Designing a minibinder against a SUF system Fe-S cluster assembly protein

A phenylalanine, large, aromatic and the very last residue of its chain, marks one edge of the site studied here. It belongs to our target, a SUF system Fe-S cluster assembly protein from Acetobacteraceae, of which the sequence may represent one domain. The binder is a helical protein of 63 residues. Every structure and every effect on binding described here comes from computational prediction, and none has been measured.

Target sequence: MTSQENSVTSDADVKSSSYINEDAVIEAISEVYDPEIPVNVYDLGLIYAIDLHDDGKVVVEMSLTAPNCPSAQELPEMVKEAVETVENVKEVEVKLIWDPPWDMSRLSDAARLALNLF

Starting binder: NRERRRRRRKMRILKMLARAMEMLLEKMYEVYENEGGEERERKLRALMEQFLEVYRKFMRVLQ

Here is the predicted structure of the unmutated complex.
Amino acid sequence: MTSQENSVTSDADVKSSSYINEDAVIEAISEVYDPEIPVNVYDLGLIYAIDLHDDGKVVVEMSLTAPNCPSAQELPEMVKEAVETVENVKEVEVKLIWDPPWDMSRLSDAARLALNLF
Amino acid sequence: NRERRRRRRKMRILKMLARAMEMLLEKMYEVYENEGGEERERKLRALMEQFLEVYRKFMRVLQ
């Protein structure tokens, strides 16, 4: 027999059939843009944590650039909806976190290049 | 692997630059419709120069 098998039998099979791909979650979040600046919420550094649960739940902890910006208040729902499109995701909870407060040091190198912020 | 991460980062940069160009075009349209005279010409020239700068960045990243 020339076939190969994964050694982690039942656990590997279950994880393989219901696995949430973290890269796919990040890609989905990267499609959500701030309505006022040309940077997606991932490259802005607004995503503080992504927690993938074995039961298909995803918990996203995120902040906003300012608590009083009405346009930005829609971002958590947009993130939830984006993550809900990812294969094997069954439930999404988005937690809005204010501490630590967001600041510009959280911008990715990609966002800095796009905004020309050195 | 490292090459895959670089390609995804490149695509994200290109998408953000494209979004910036779209926003500049929307601003140019608003200026054209709502301003007139020398003020309109001045604003449109400035926005066009910003658009071209973003376009040059886009083309450099695309390479």

The starting design meets the target through its first helix. Binder R12 and K15 form salt bridges with target D43 and E31, while binder I13 rests on target A110 and L113. Further along, binder M16, R19, A20 and M23 lie against a target loop that includes Y33, I37 and P38. Each variant mutates the best design so far and is compared with it.

Variant 1. Relative to the starting design, V54A seems to leave predicted complex formation about the same. This position, in the binder's second helix, makes no lasting contact with the target as either valine or alanine, so the trimming probably costs the interface nothing. The starting design stays.

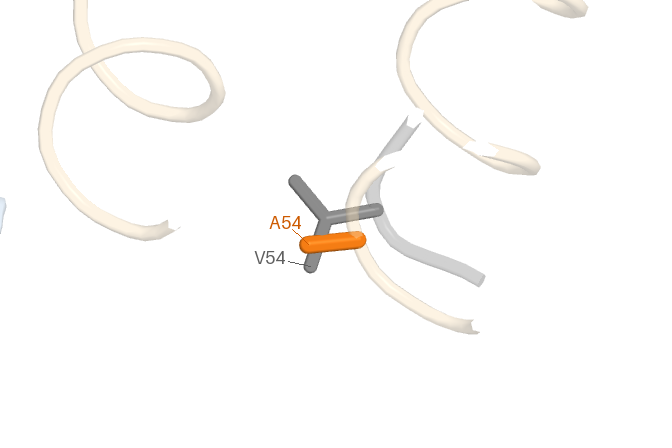
V54A, with no target residue near enough to draw; close-ups show the old side chain in gray, the new one in orange and target residues in blue. Only one of the repeated predictions is pictured each time, with dashes for its possible hydrogen bonds; only those that persist from model to model count as bonds in the text.

Variant 2. Following R12I, predicted binding is reduced. The arginine lies against target D43 and pairs with its negative charge, whereas the isoleucine variant cannot be placed on the target with confidence. A short, uncharged side chain cannot make that salt bridge, which likely explains the loss. The mutation is dropped.

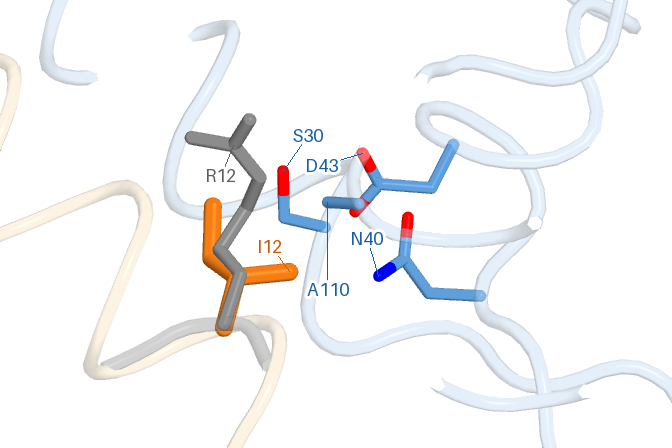
R12I, overlaid on the earlier design's pose, with target S30, N40, D43 and A110.

Variant 3. For the I13M variant, the computed strength of binding shrinks. Isoleucine in the first helix touches the nonpolar target residues A110 and L113, and with methionine no reliable pose emerges. Methionine is also hydrophobic, so its longer, more flexible shape may be the difficulty. I13 is retained.

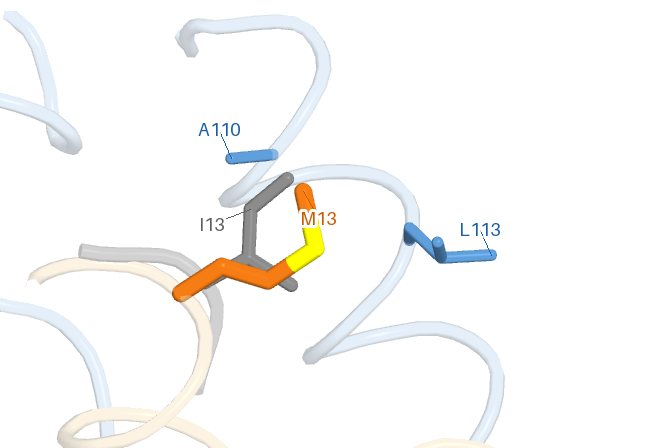
I13M beside target A110 and L113.

Variant 4. I13W raises the possibility of a loss in predicted affinity, ranking below the starting design. The isoleucine's contacts with target A110 and L113 give way to an uncertain binding arrangement. A rigid double ring may be too bulky to lie against this target helix, and the mutation is set aside.

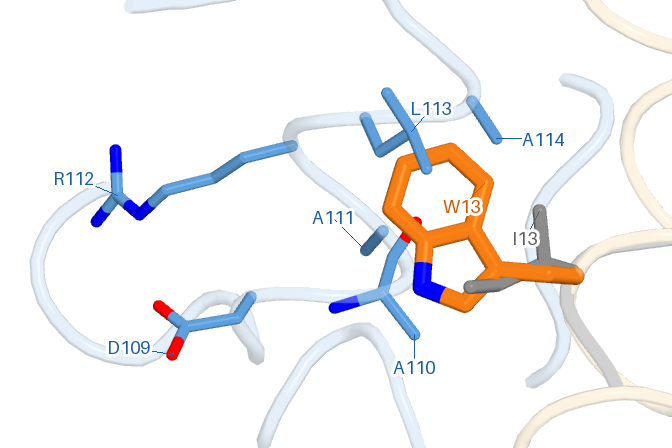
I13W, overlaid on the earlier design's pose, with target residues D109 through A114.

Variant 5. Relative to the starting design, R12Y with K15Q seems to disfavor complex formation in the prediction. Both original residues form salt bridges, to target D43 and E31 respectively, and the variant has no dependable placement. Tyrosine and glutamine can form hydrogen bonds, but neither supplies a positive charge to this acidic surface. The damage cannot be divided between them, and neither is kept.

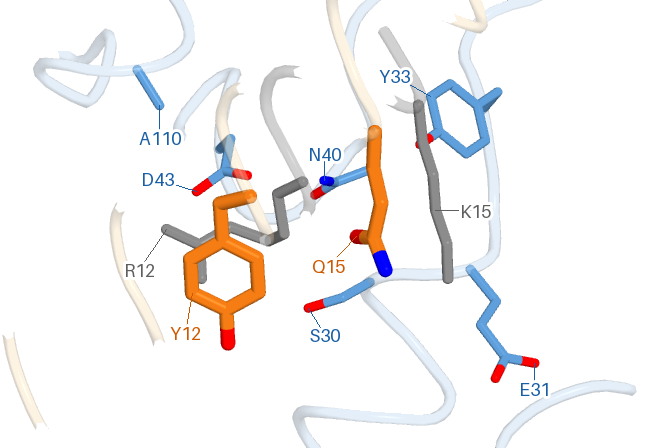
R12Y and K15Q with target S30, E31, Y33, N40, D43 and A110.

Variant 6. Following M16F and R19L together, modelled binding is weaker. Binder M16 sits centrally, reaching target Y33, P38, V39, D43, A110, A111 and A114, while binder R19 lies along Y33 and P38. The variant's position on the target is unresolved. A stiff ring may fit poorly where methionine can bend, or leucine may lack arginine's reach; either could be responsible. Both are discarded.

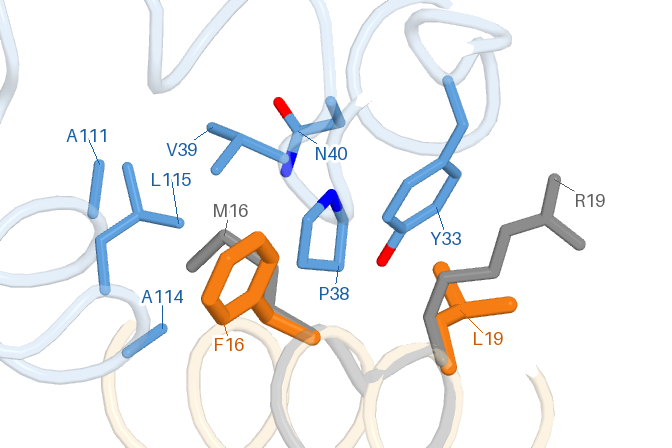
M16F and R19L, overlaid on the earlier design's pose, with target residues including Y33, P38, V39 and A114.

Variant 7. For the I13L variant, the predicted strength of binding grows substantially. Leucine touches the same target residues as isoleucine, A110 and L113. Elsewhere, binder K57 in the second helix comes to rest on target L113, and binder M16 loses contact with target A114. Leucine branches farther from the backbone than isoleucine and suits helices better, so it may let the binder seat differently. Given the methionine and tryptophan results, exact shape seems to matter more here than hydrophobicity alone. This becomes the best design so far.

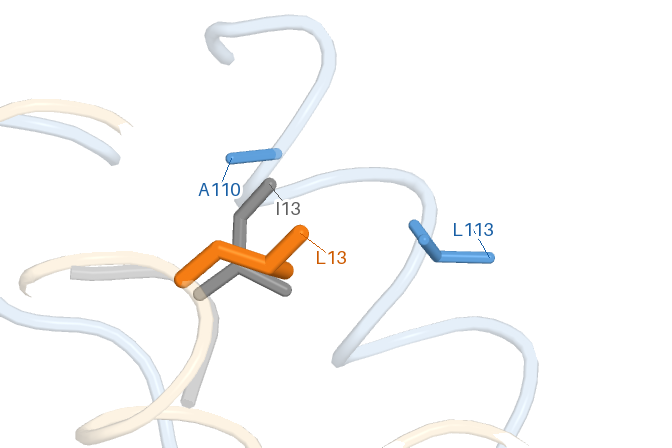
I13L beside target A110 and L113.

Variant 8. V54A, now made on the design carrying L13, signals a possible loss of affinity, with a poorer prediction than its parent. In this design the valine touches target L117. Alanine still does, but offers less nonpolar surface, which may explain the decline. Binder L17 also loses target A114, and new contacts from binder R8 to target D23 and from binder Q50 to the backbone of target L117 evidently do not compensate. V54 stays. Compare variant 1: a harmless mutation can become costly once its position joins the interface.

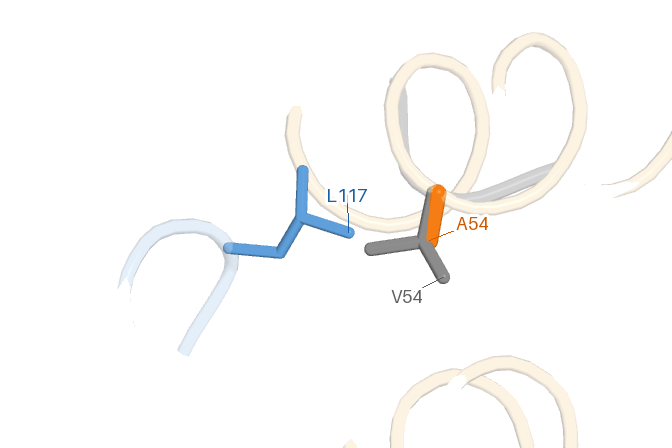
V54A beside target L117.

Variant 9. Relative to the best design so far, K27L seems to strongly disfavor predicted complex formation. This first-helix lysine lies against the target's terminal F118, and the leucine variant finds no convincing pose. Leucine looks like a natural partner for an aromatic ring, but lysine offers a longer carbon chain and a charged tip, and either might matter at the end of the target chain. K27 is retained.

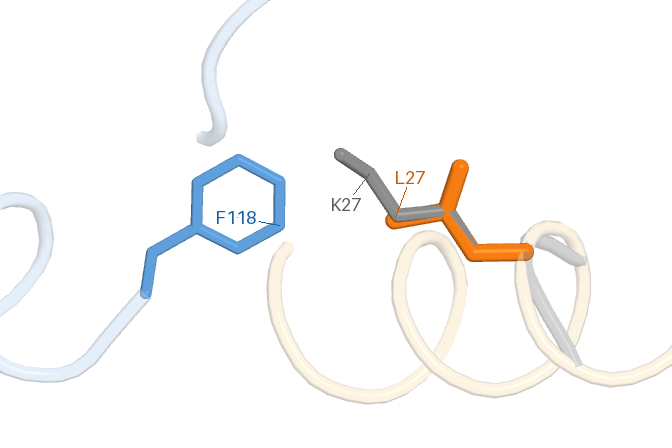
K27L, overlaid on the earlier design's pose, with target F118.

Variant 10. Following R19M and V54W together, expected binding is sharply reduced. Before the change, binder R19 covers target Y33 and P38, and binder V54 meets target L117; afterward, the complex cannot be modelled reliably. Tryptophan may crowd the space that valine fills, or the arginine may be missed. Both variants lacking R19 carry a second mutation, so its own role remains open. Neither change goes forward.

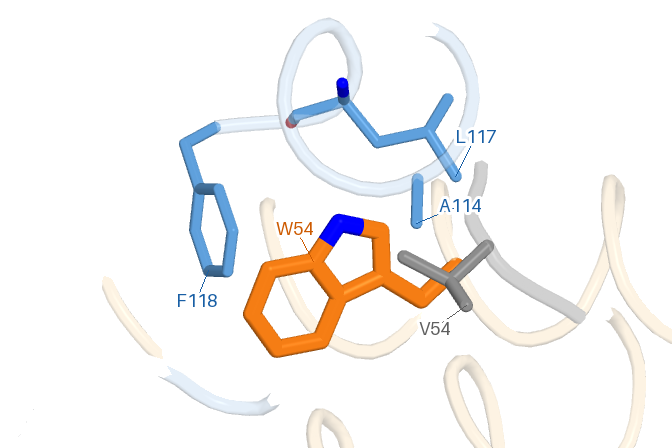
V54W with target A114, L117 and F118.

Variant 11. For the K57H variant, the modelled strength of binding increases. Both lysine and histidine at this second-helix position contact target L113 and L117, so the contacts alone do not explain the gain. Plausibly, a compact, mostly uncharged ring suits these leucines better than a flexible, charged chain. H57 joins L13 in the best design so far.

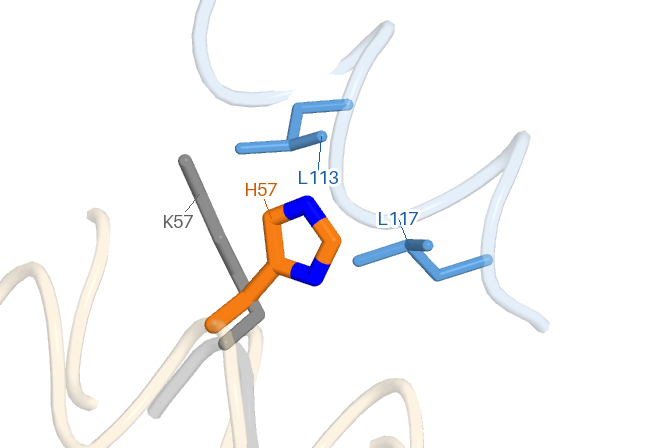
K57H beside target L113 and L117.

Variant 12. A20V points to a possible large loss of affinity in the prediction. Alanine in the first helix sits against target P38, and with valine there is no trustworthy pose. The likely reason is space: where a helix lies close to a proline ring, even a slightly larger, branched side chain can push the surfaces apart. A20 stays.

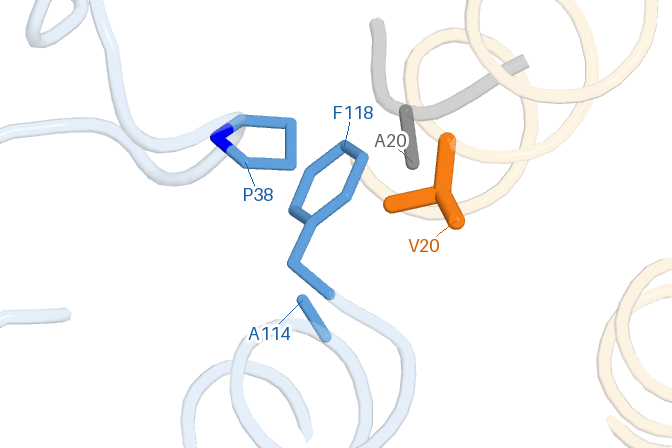
A20V with target P38, A114 and F118.

Variant 13. Relative to the best design so far, R60E seems to leave computed complex formation essentially unaffected. Neither arginine nor glutamate, late in the second helix, keeps a contact with the target, which probably explains why reversing the charge matters so little. The mutation is not adopted.

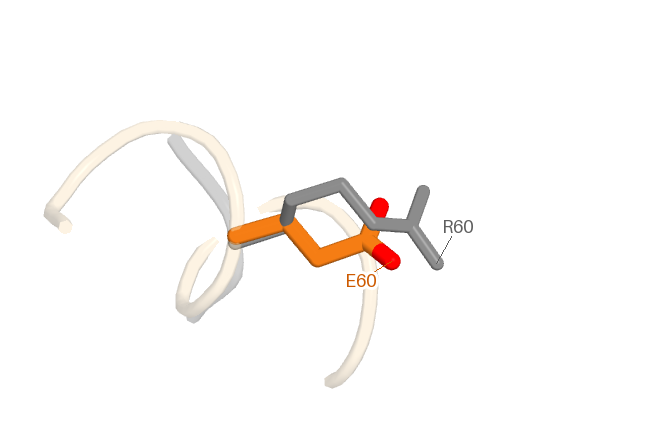
R60E, with no target residue close enough to draw.

Variant 14. Following R9E, predicted binding is about unaltered. Although position 9 is in the first helix, neither side chain engages the target consistently. Positive charge therefore appears dispensable here, despite the acidic target residues that other parts of this helix meet. The best design so far keeps R9.

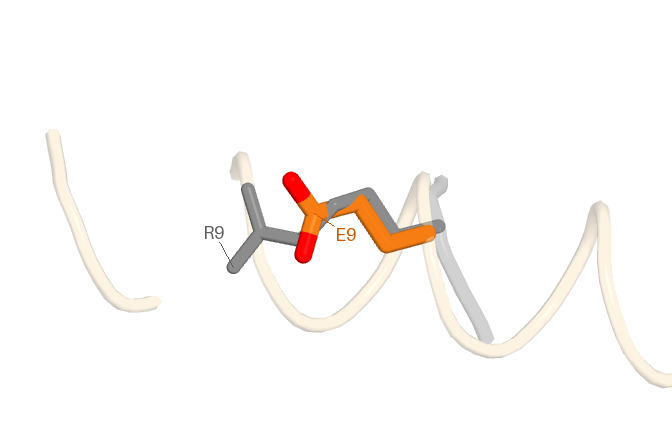
R9E, with no target residue within drawing range.

Variant 15. For the variant combining R12F and Q50L, the expected strength of binding falls steeply. Binder R12 now lies on target S30 and Y42 while bridging to D43, and binder Q50, in the second helix, hydrogen-bonds to the backbone of target F118. Neither replacement side chain can make those polar interactions, and the pose becomes uncertain. This agrees with variant 2, though it does not isolate either mutation. Both are dropped.

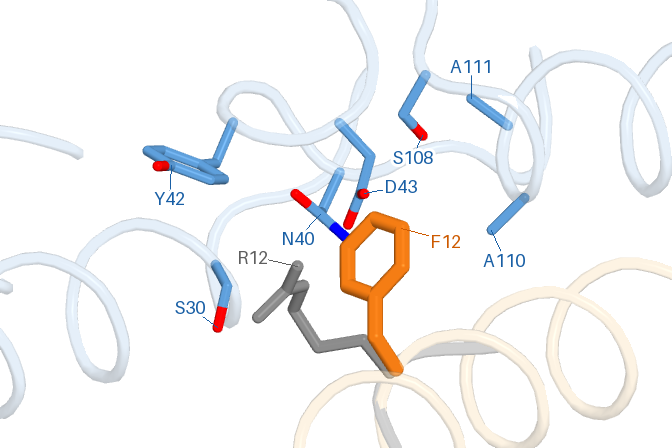
R12F, overlaid on the earlier design's pose, with target residues including S30, Y42 and D43.

Variant 16. R8M with V61A signals a possible affinity gain, with a better prediction than the best design so far. Early in the first helix, the arginine's salt bridge to target D23 gives way to methionine resting on target E27, presumably along its carbon chain. Position 61, in the second helix, makes no persistent target contact before or after. Position 8 is the more obvious explanation, but neither mutation is tested alone, so the credit belongs to the pair. Both are kept.

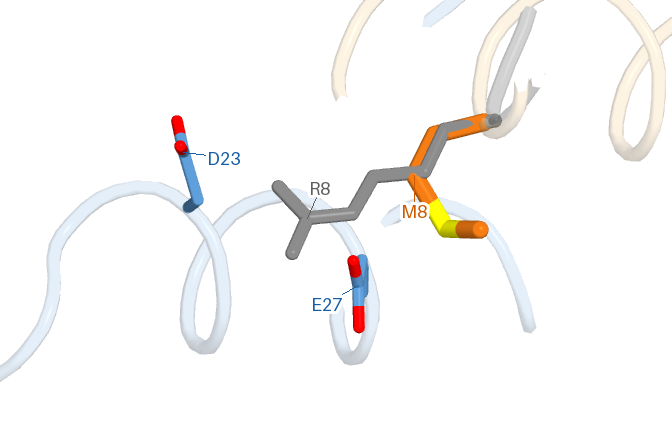
R8M with target D23 and E27.

The best design overall carries R8M, I13L, K57H and V61A. It is predicted to bind far better than the starting design, and its interface is modelled with confidence.

Final binder: NRERRRRMRKMRLLKMLARAMEMLLEKMYEVYENEGGEERERKLRALMEQFLEVYRHFMRALQ

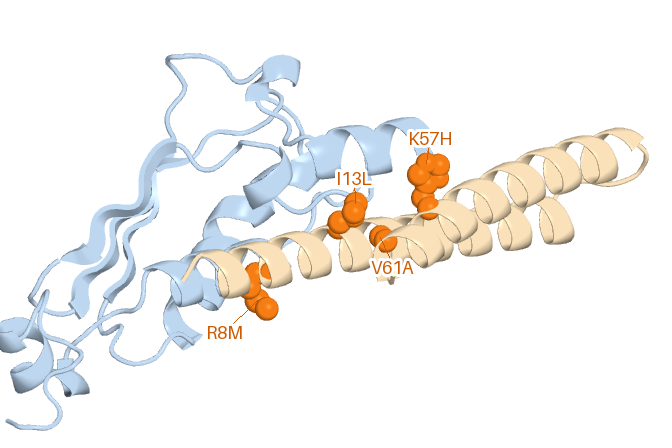
The final complex, with the target in pale blue, the binder in pale orange and side chains that differ from the start as orange spheres.

What does this target want from a binder? On its acidic face, the predictions favor well-placed positive charges, above all binder R12 against target D43. Binder K15 pairs with target E31, and binder R4 and R5 with target D23, although these are not tested individually. Position 8 accommodates methionine, at least alongside A61.

On the nonpolar surface, the predictions favor exact fit: binder L13 on target A110, a small A20 on target P38, V54 on target L117, and H57 across target L113 and L117. Binder M16, R19 and M23 cover the target loop. Around target F118, the favored design keeps binder K27, with M23 and L24 alongside and Q50 bonding to the backbone.

The predictions argue against uncharged residues at binder position 12, methionine or tryptophan at 13, valine at 20, leucine at 27, and trimming V54 once it meets the target. They also disfavor the paired changes involving positions 15, 16, 19 and 50, without assigning individual blame. Positions 9 and 60 tolerate charge reversal, but offer no predicted gain from it.